# Side-chain substitutions in a minibinder against a DUF961 domain-containing protein

Our target was a DUF961 domain-containing protein: MELKFVIPNMEKTFGNLEFAGEDKVVQRRINGRLTVLSRSYNLYSDVQRADDIVVVLPAEAGEKHFGFEERVKLVNPRITAEGYKIGTRGFTNYLLHADDMVKE

Our starting design was a minibinder of 67 residues: DLPFFLIIRSENDGKTKTLYLNTDDKKGLKEFVKELSKNEETRFFIQDKNGYVRKVTYEEVIKAIEQ

Here is the predicted structure of the unmutated complex.
Amino acid sequence: MELKFVIPNMEKTFGNLEFAGEDKVVQRRINGRLTVLSRSYNLYSDVQRADDIVVVLPAEAGEKHFGFEERVKLVNPRITAEGYKIGTRGFTNYLLHADDMVKE
Amino acid sequence: DLPFFLIIRSENDGKTKTLYLNTDDKKGLKEFVKELSKNEETRFFIQDKNGYVRKVTYEEVIKAIEQ
């Protein structure tokens, strides 16, 4: 499945975002060296009820360190959808990407 | 931006996710909507300038994007 990005209306979709901790570091061994590909972080949204918002940042954004519930904003946010199946039923997993995350 | 919001509501495992889209990237938006229309748990809505929300089919979404 190819990644197709859409630019969401961030205010309507997420409102204000708060830092909620580190999630994952994605690494791959390339030519014998462990290379960071991306880092993801947990966020809270004041307009979405779910607590499982995760943003994926590229390695060049570096490590992000914020206080818990510190207000943040995303640089160039965009969303992809990834399909999967359980039995015969199709489901969609949304992935939130950005170039960077900065203090608001 | 488009003169309306496309609202996409998806339910996975008892959790609901809602996206608001008003990008004028019509090609990208149509491709995204087409992929989502394959999922039985996805619902589409259009919100007009006055805030009025109506449920729409995939075909109605494509028509609205193309106008």
């Amino acid at each position: 499945m190819e990644l197709k990005f859409v630019i969401p209306n961030m205010e309507k979709t997420f409102g204000n975002l708060e830092f909620a901790g580190e999630d994952k570091v994605v690494q791959r061994r390339i030519n014998g060296r462990l290379t960071v590909l991306s880092r993801s972080y947990n966020l809270y949204s004041d307009v979405q009820r779910a607590d499982d918002i995760v943003v994926v940042l590229p390695a060049e954004a570096g490590e992000k360190h914020f206080g818990f519930e510190e207000r943040v904003k995303l640089v160039n946010p965009r969303i992809t959808a990834e399909g999967y199946k359980i039995g015969t039923r199709g489901f969609t997993n949304y992935l939130l990407h950005a170039d960077d995350m900065v203090k608001e | 931006d488009l003169p309306f919001f496309l609202i996409i509501r998806s339910e996975n495992d008892g959790k609901t996710k809602t996206l608001y889209l008003n990008t004028d990237d019509k090609k990208g938006l149509k491709e995204f909507v087409k992929e989502l229309s394959k999922n039985e748990e996805t619902r589409f809505f259009i919100q007009d300038k006055n805030g009025y929300v109506r449920k729409v089919t995939y075909e109605e979404v494509i028509k609205a994007i193309e106008q």

Let's begin with the site. The binder's second strand made backbone hydrogen bonds with target N9, T13 and Q48. Beside it, the binder's first helix lay across a largely nonpolar patch that included target V6, A81 and Y94, while salt bridges formed around the rim.

Every structure and every verdict on binding here came from computation rather than experiment. A script chose each substitution and applied it to the best design so far, which I'll call the working design.

## F32Y

F32Y was predicted to disfavor complex formation, and it was dropped. Binder F32, on the first helix, had rested against target V6, T80, A81 and Y94. Tyrosine kept the first three and traded Y94 for I79, which binder L19 then no longer reached. Its added hydroxyl may have been hard to accommodate in such nonpolar surroundings.

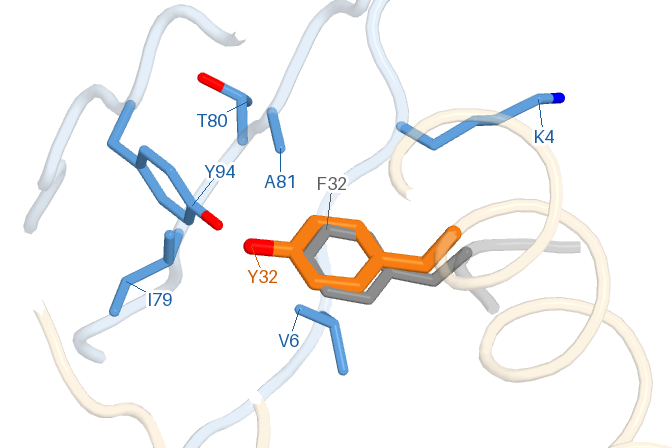
F32Y, with the old side chain in gray, the new one in orange, and target residues including V6, I79, A81 and Y94 in blue. Dashes in these pictures mark polar contacts in a single prediction; the text follows the consensus of the predictions, so the two can differ.

## L36S

Introducing L36S raised the predicted affinity, and this variant became the working design. One helical turn past binder F32, leucine had leaned on target T92 and Y94. Serine hydrogen-bonded to Y94 and made a backbone hydrogen bond with T92, while binder E35 settled against target A81, E82 and G83. Some contacts were lost, including binder S10's hydrogen bond to target Y94 and binder K15's salt bridge with target D52. The smaller side chain may have compensated by letting the helix sit closer.

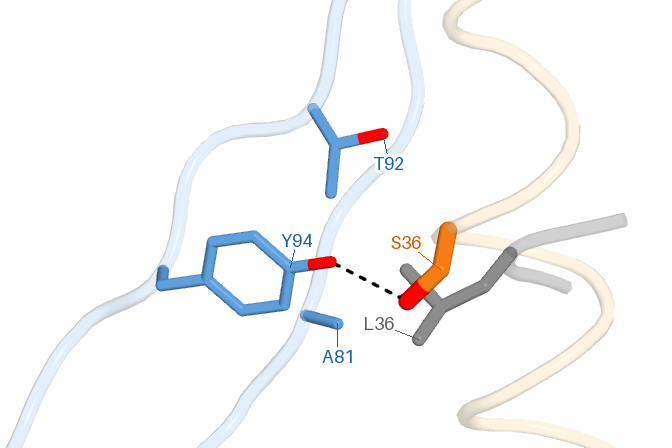
L36S beside target A81, T92 and Y94.

## E35T

The E35T substitution reduced the computed affinity and was set aside. At this helix position, threonine preserved the contacts with target A81, E82 and T92 but lost glutamate's hydrogen bond to the G83 backbone, probably for lack of reach. Binder S36 also lost its backbone bond with target T92, and binder K38 came away from target G83.

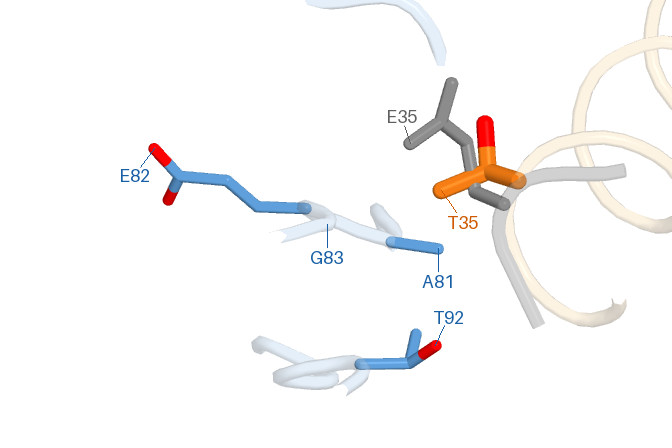
E35T with target A81, E82, G83 and T92.

## F5Y

The F5Y variant's modelled grip was about as tight as before, so phenylalanine stayed. From the binder's first strand, either ring lay against target N9 and K12. The hydroxyl found no new partner on the target.

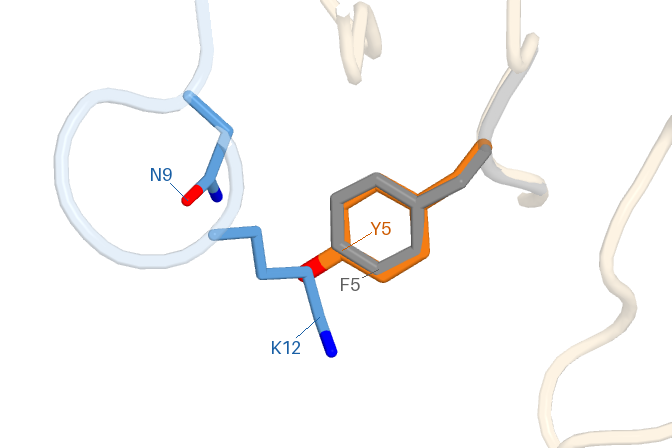
F5Y next to target N9 and K12.

## S10V

Note that S10V was expected to leave the complex essentially unchanged, and it was not adopted. Serine on the first strand still touched target Y94, while valine only grazed it. With that serine's hydrogen bond already gone, there was perhaps little to lose.

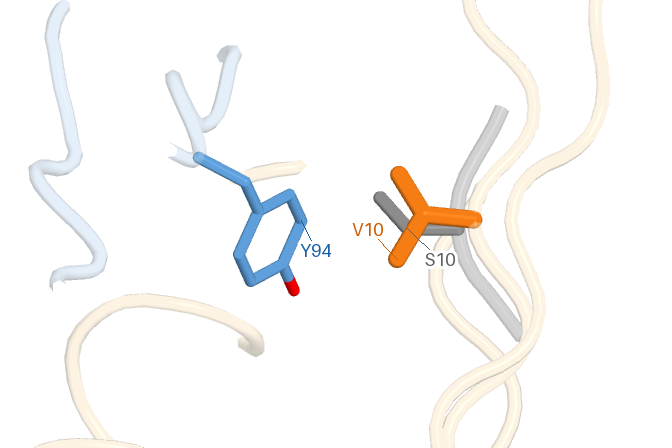
S10V near target Y94.

## L21H

L21H was predicted to disfavor complex formation strongly, so leucine remained. On the second strand, it had nestled against target P8. Histidine met target V6 and I79 instead, and binder T23 gained a hydrogen bond to the target's I7 backbone. A polar ring is costly to strip of water, and these hydrocarbon side chains presumably offered little in return.

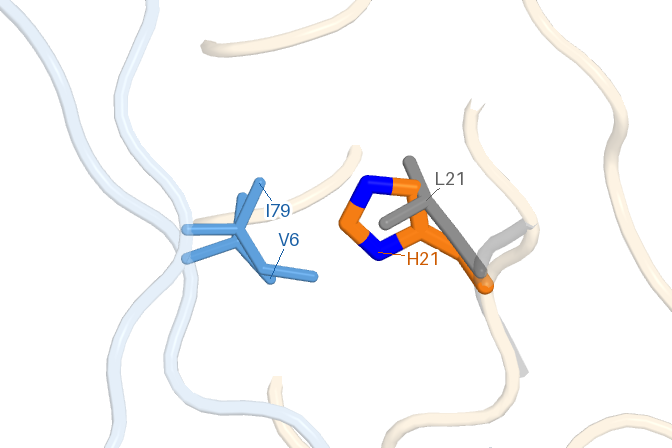
L21H with target V6 and I79, the old binder superimposed on the new pose.

## N12I

Introducing N12I kept the predicted affinity about level, and the working design stood. In that design, this first-strand asparagine only brushed target F91 and T92, and isoleucine just skimmed T92. Binder S10 regained its hydrogen bond to target Y94, without evident benefit.

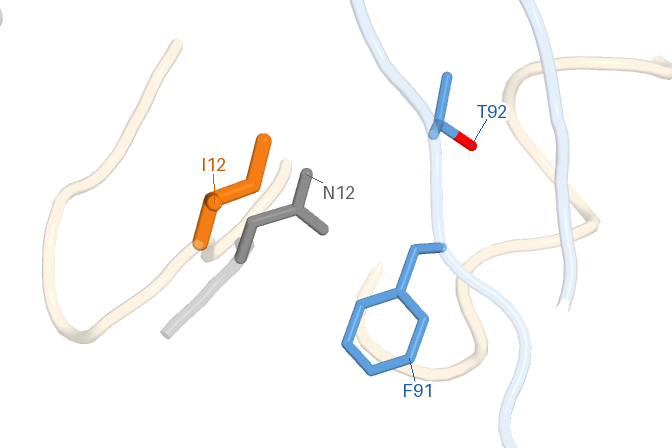
N12I alongside target F91 and T92.

## L29I

The L29I substitution lowered the computed affinity and was discarded. Isoleucine on the helix made fuller contact with target V6 than leucine had, but the binder shifted. The backbone bond with target N9 passed from binder Y20 to N22, and the one with target Q48 from binder T18 to Y20. That suggests the second strand slipped by two residues into a less favorable alignment.

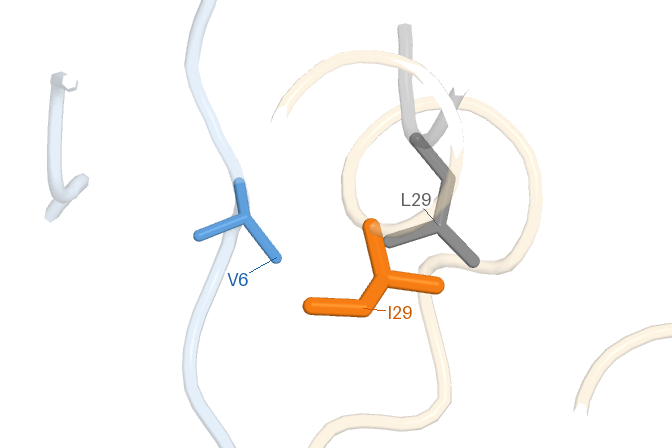
L29I beside target V6.

## S36T

The S36T variant's modelled grip was looser, so serine stayed. Threonine retained the backbone bond with target T92 but pressed against target Y94 without hydrogen-bonding to it. Binder E35 also lost its backbone bond with target T92. Recall that leucine had also fared worse than serine here. Even one extra methyl group may have crowded this part of the helix.

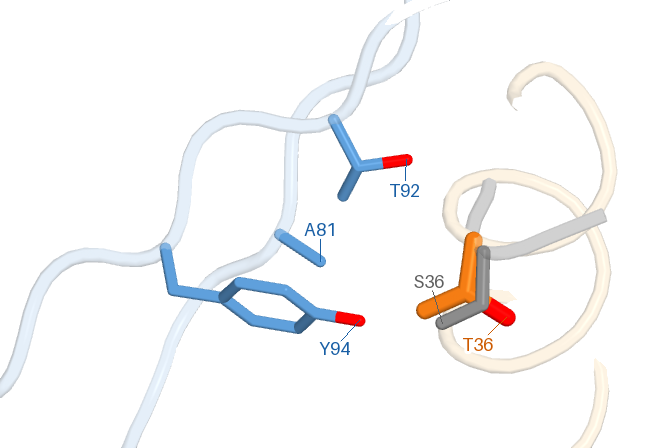
S36T with target A81, T92 and Y94.

## K15V

K15V was expected to leave the complex about as strong, and it was not kept. On the second strand, lysine had scarcely reached target D51, whereas valine sat against it. A hydrocarbon beside a carboxylate probably added little attraction.

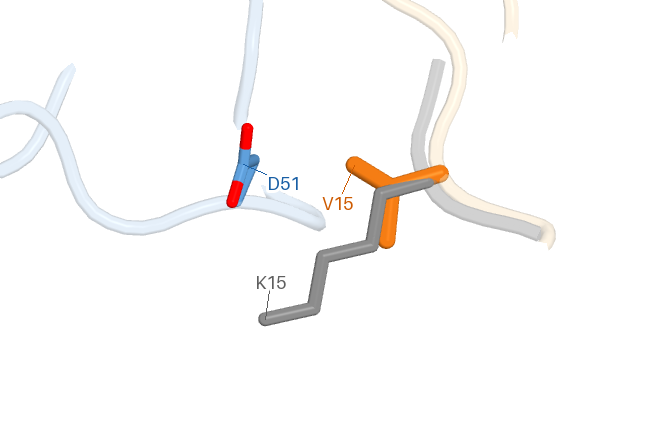
K15V next to target D51.

## T16N

T16N left predicted complex formation largely unaffected, so threonine remained. Both polar side chains, on the second strand, made only glancing contact with target Q48 and D51. The salt bridge between binder K15 and target D52 returned, but seemingly counted for little.

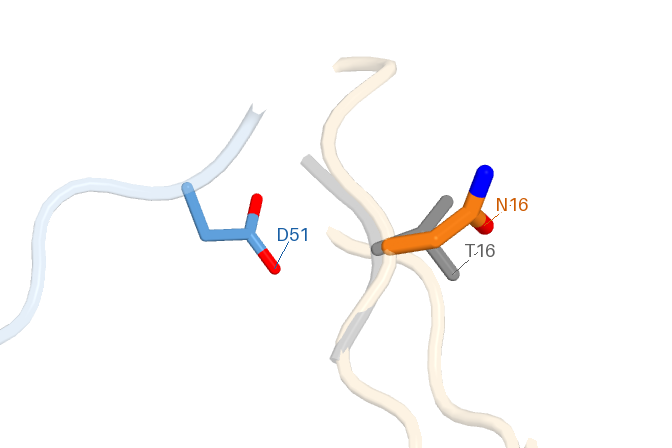
T16N near target D51.

## F32L

Introducing F32L roughly preserved the computed affinity, and the working design kept phenylalanine. Leucine held on to target V6, I79 and Y94 while giving up T80 and A81, and binder L19 regained contact with target I79. Set beside the tyrosine result, this suggests that being nonpolar mattered more at this helix position than being aromatic.

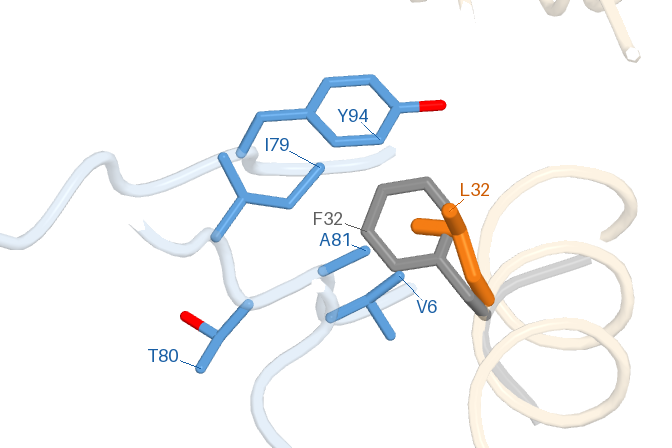
F32L among target V6, I79, T80, A81 and Y94.

## K17I

The K17I substitution enhanced the predicted affinity and joined L36S in the working design. Lysine on the second strand had hovered near target Q48, D51, D52 and Y94, forming no salt bridge with either aspartate. Isoleucine settled onto Y94, and binder K15 closed in on target D51. A branched hydrocarbon suits both a strand and an aromatic neighbor, which may explain the gain.

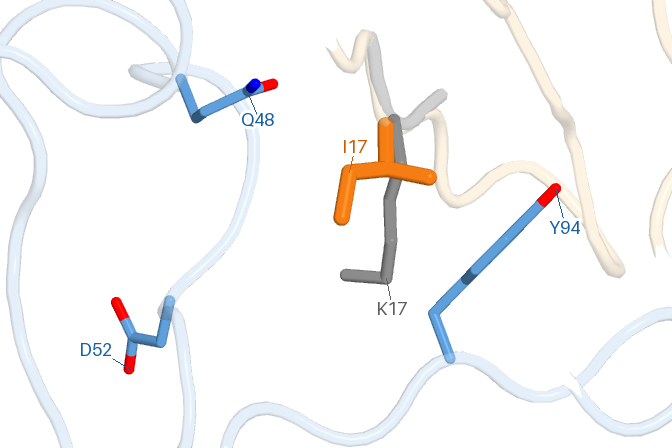
K17I with target Q48, D52 and Y94.

## Q47E

The Q47E variant's modelled grip was no tighter or looser to speak of, so glutamine stayed. You might expect glutamate on the binder's third strand to pair with target K12. Like glutamine, however, it hardly reached that lysine, and no salt bridge formed.

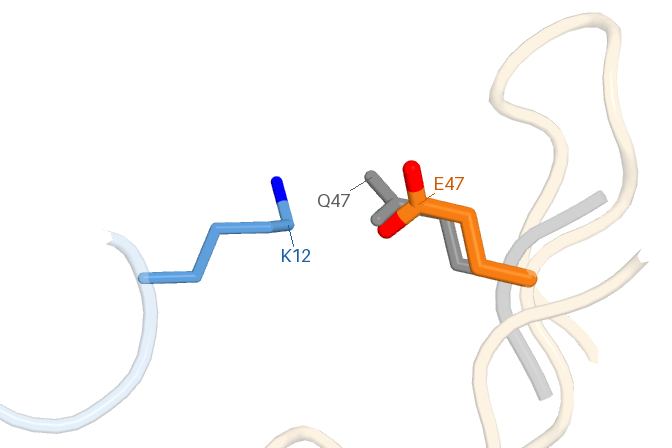
Q47E near target K12.

## K38F

Note that K38F was expected to weaken the complex greatly, and it was rejected. Near the end of the helix, lysine had rested on target G83. Phenylalanine lost that contact and only grazed target T92 and Y94. Binder E35 also came off target A81 and E82, and binder F32 off target I79, as though the rigid ring had unseated the helix.

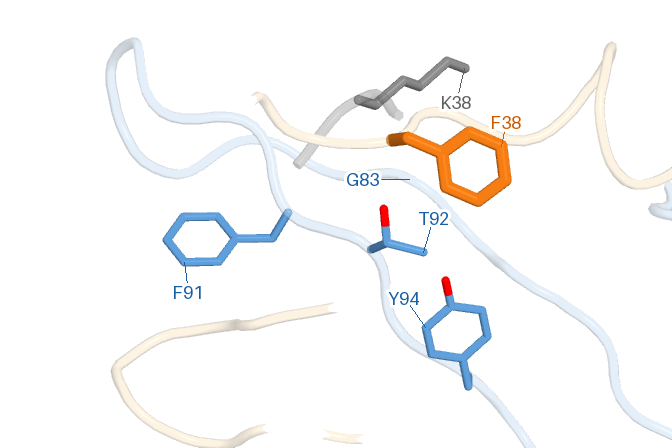
K38F with target G83, F91, T92 and Y94.

## K38V

K38V was predicted to favor complex formation, and it was carried into the working design. Valine kept lysine's contact with target G83 and added target Y84 and G90, with no losses elsewhere. Glycines leave the backbone open to close approach, and a compact nonpolar group probably fitted that surface better than a long lysine or a bulky phenylalanine.

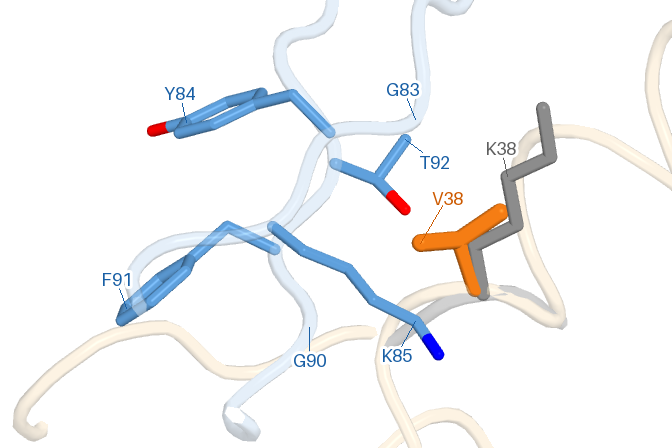
K38V amid target residues including G83, Y84 and G90.

## L21E

Introducing L21E lowered the computed affinity, so leucine again remained. Glutamate touched the same target residues, V6 and P8, although binder N12 lost contact with target F91. Placing a charge against valine and proline was likely costly. As with histidine, a polar side chain seemed ill suited to this strand position.

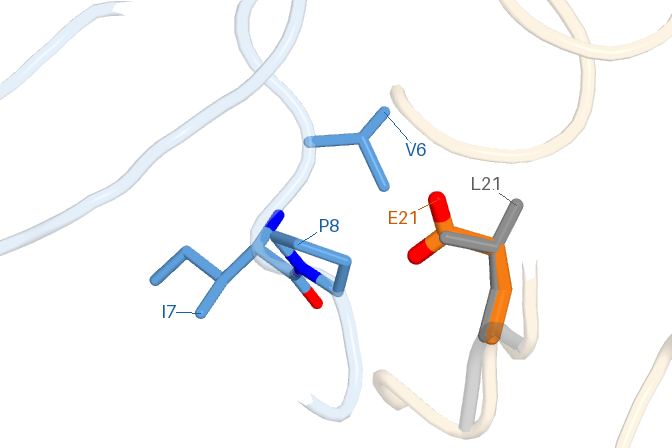
L21E beside target V6, I7 and P8.

## E35T, with K17I and K38V present

The E35T substitution again reduced the predicted affinity, and glutamate stayed. Threonine once more lacked the hydrogen bond to the target's G83 backbone, and this time binder V38 lost contact with target Y84. Seeing this in two backgrounds supports the idea that glutamate helped hold the end of the helix in place.

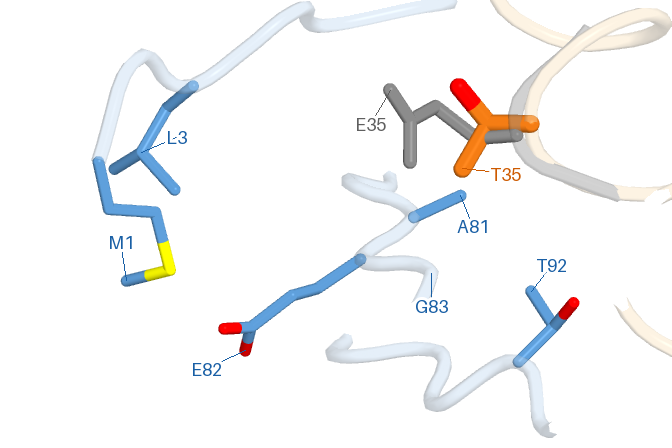
E35T with target residues including A81, E82, G83 and T92.

## L29W

The L29W variant's modelled grip was looser, and it was not retained. Tryptophan on the helix lay against target V6, which leucine had only brushed, and binder N22 gained a hydrogen bond to target N9. Those contacts do not explain the decline, but as with isoleucine, more contact with target V6 did not make a better design.

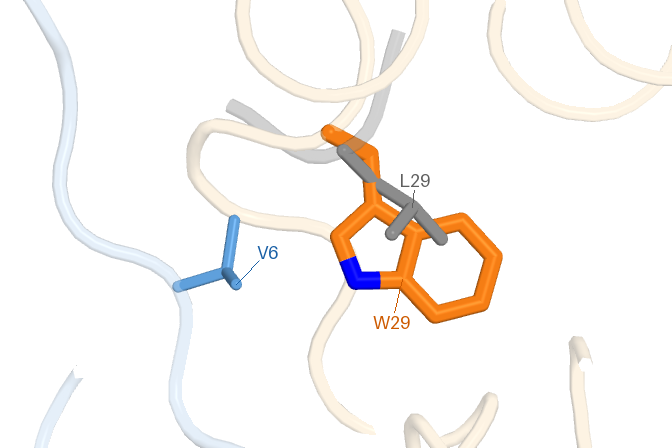
L29W next to target V6.

## L36S, K17I and K38V together

The best design overall carried these three substitutions: DLPFFLIIRSENDGKTITLYLNTDDKKGLKEFVKESSVNEETRFFIQDKNGYVRKVTYEEVIKAIEQ

Its predicted binding was far better than the starting design's, and its interface was modelled with confidence.

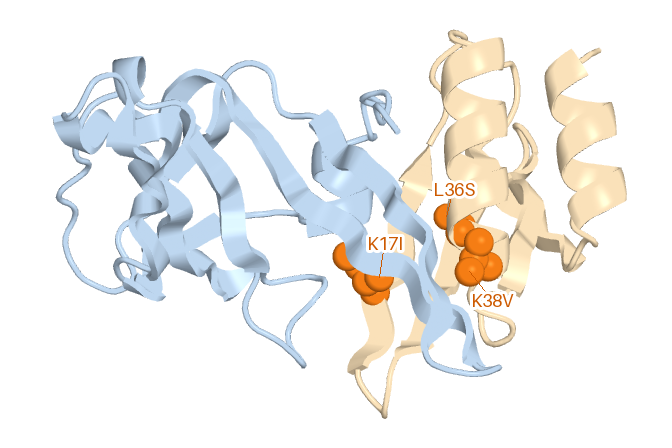
The whole final complex, with the target in pale blue, the binder in pale orange, and the side chains changed by K17I, L36S and K38V as orange spheres.

So what did this target want from a binder? The predictions favored a second strand aligned so that binder T18 and Y20 made backbone hydrogen bonds with target Q48, N9 and T13. Around it they favored nonpolar side chains: isoleucine at binder position 17 against target Y94, leucine at 21 against target V6 and P8, and phenylalanine or leucine at 32 against target V6, I79 and Y94. Further along the helix, they favored a glutamate at 35 that reached the target's G83 backbone, a small serine at 36 that hydrogen-bonded to target Y94, and a compact valine at 38 against target G83, Y84 and G90.

The substitutions tried at binder positions 5, 10, 12, 15, 16 and 47 made little difference. What the predictions counseled against was polarity at 21 or 32, a short threonine at 35, side chains larger than serine at 36, a bulky ring at 38, and replacing leucine 29 with isoleucine or tryptophan.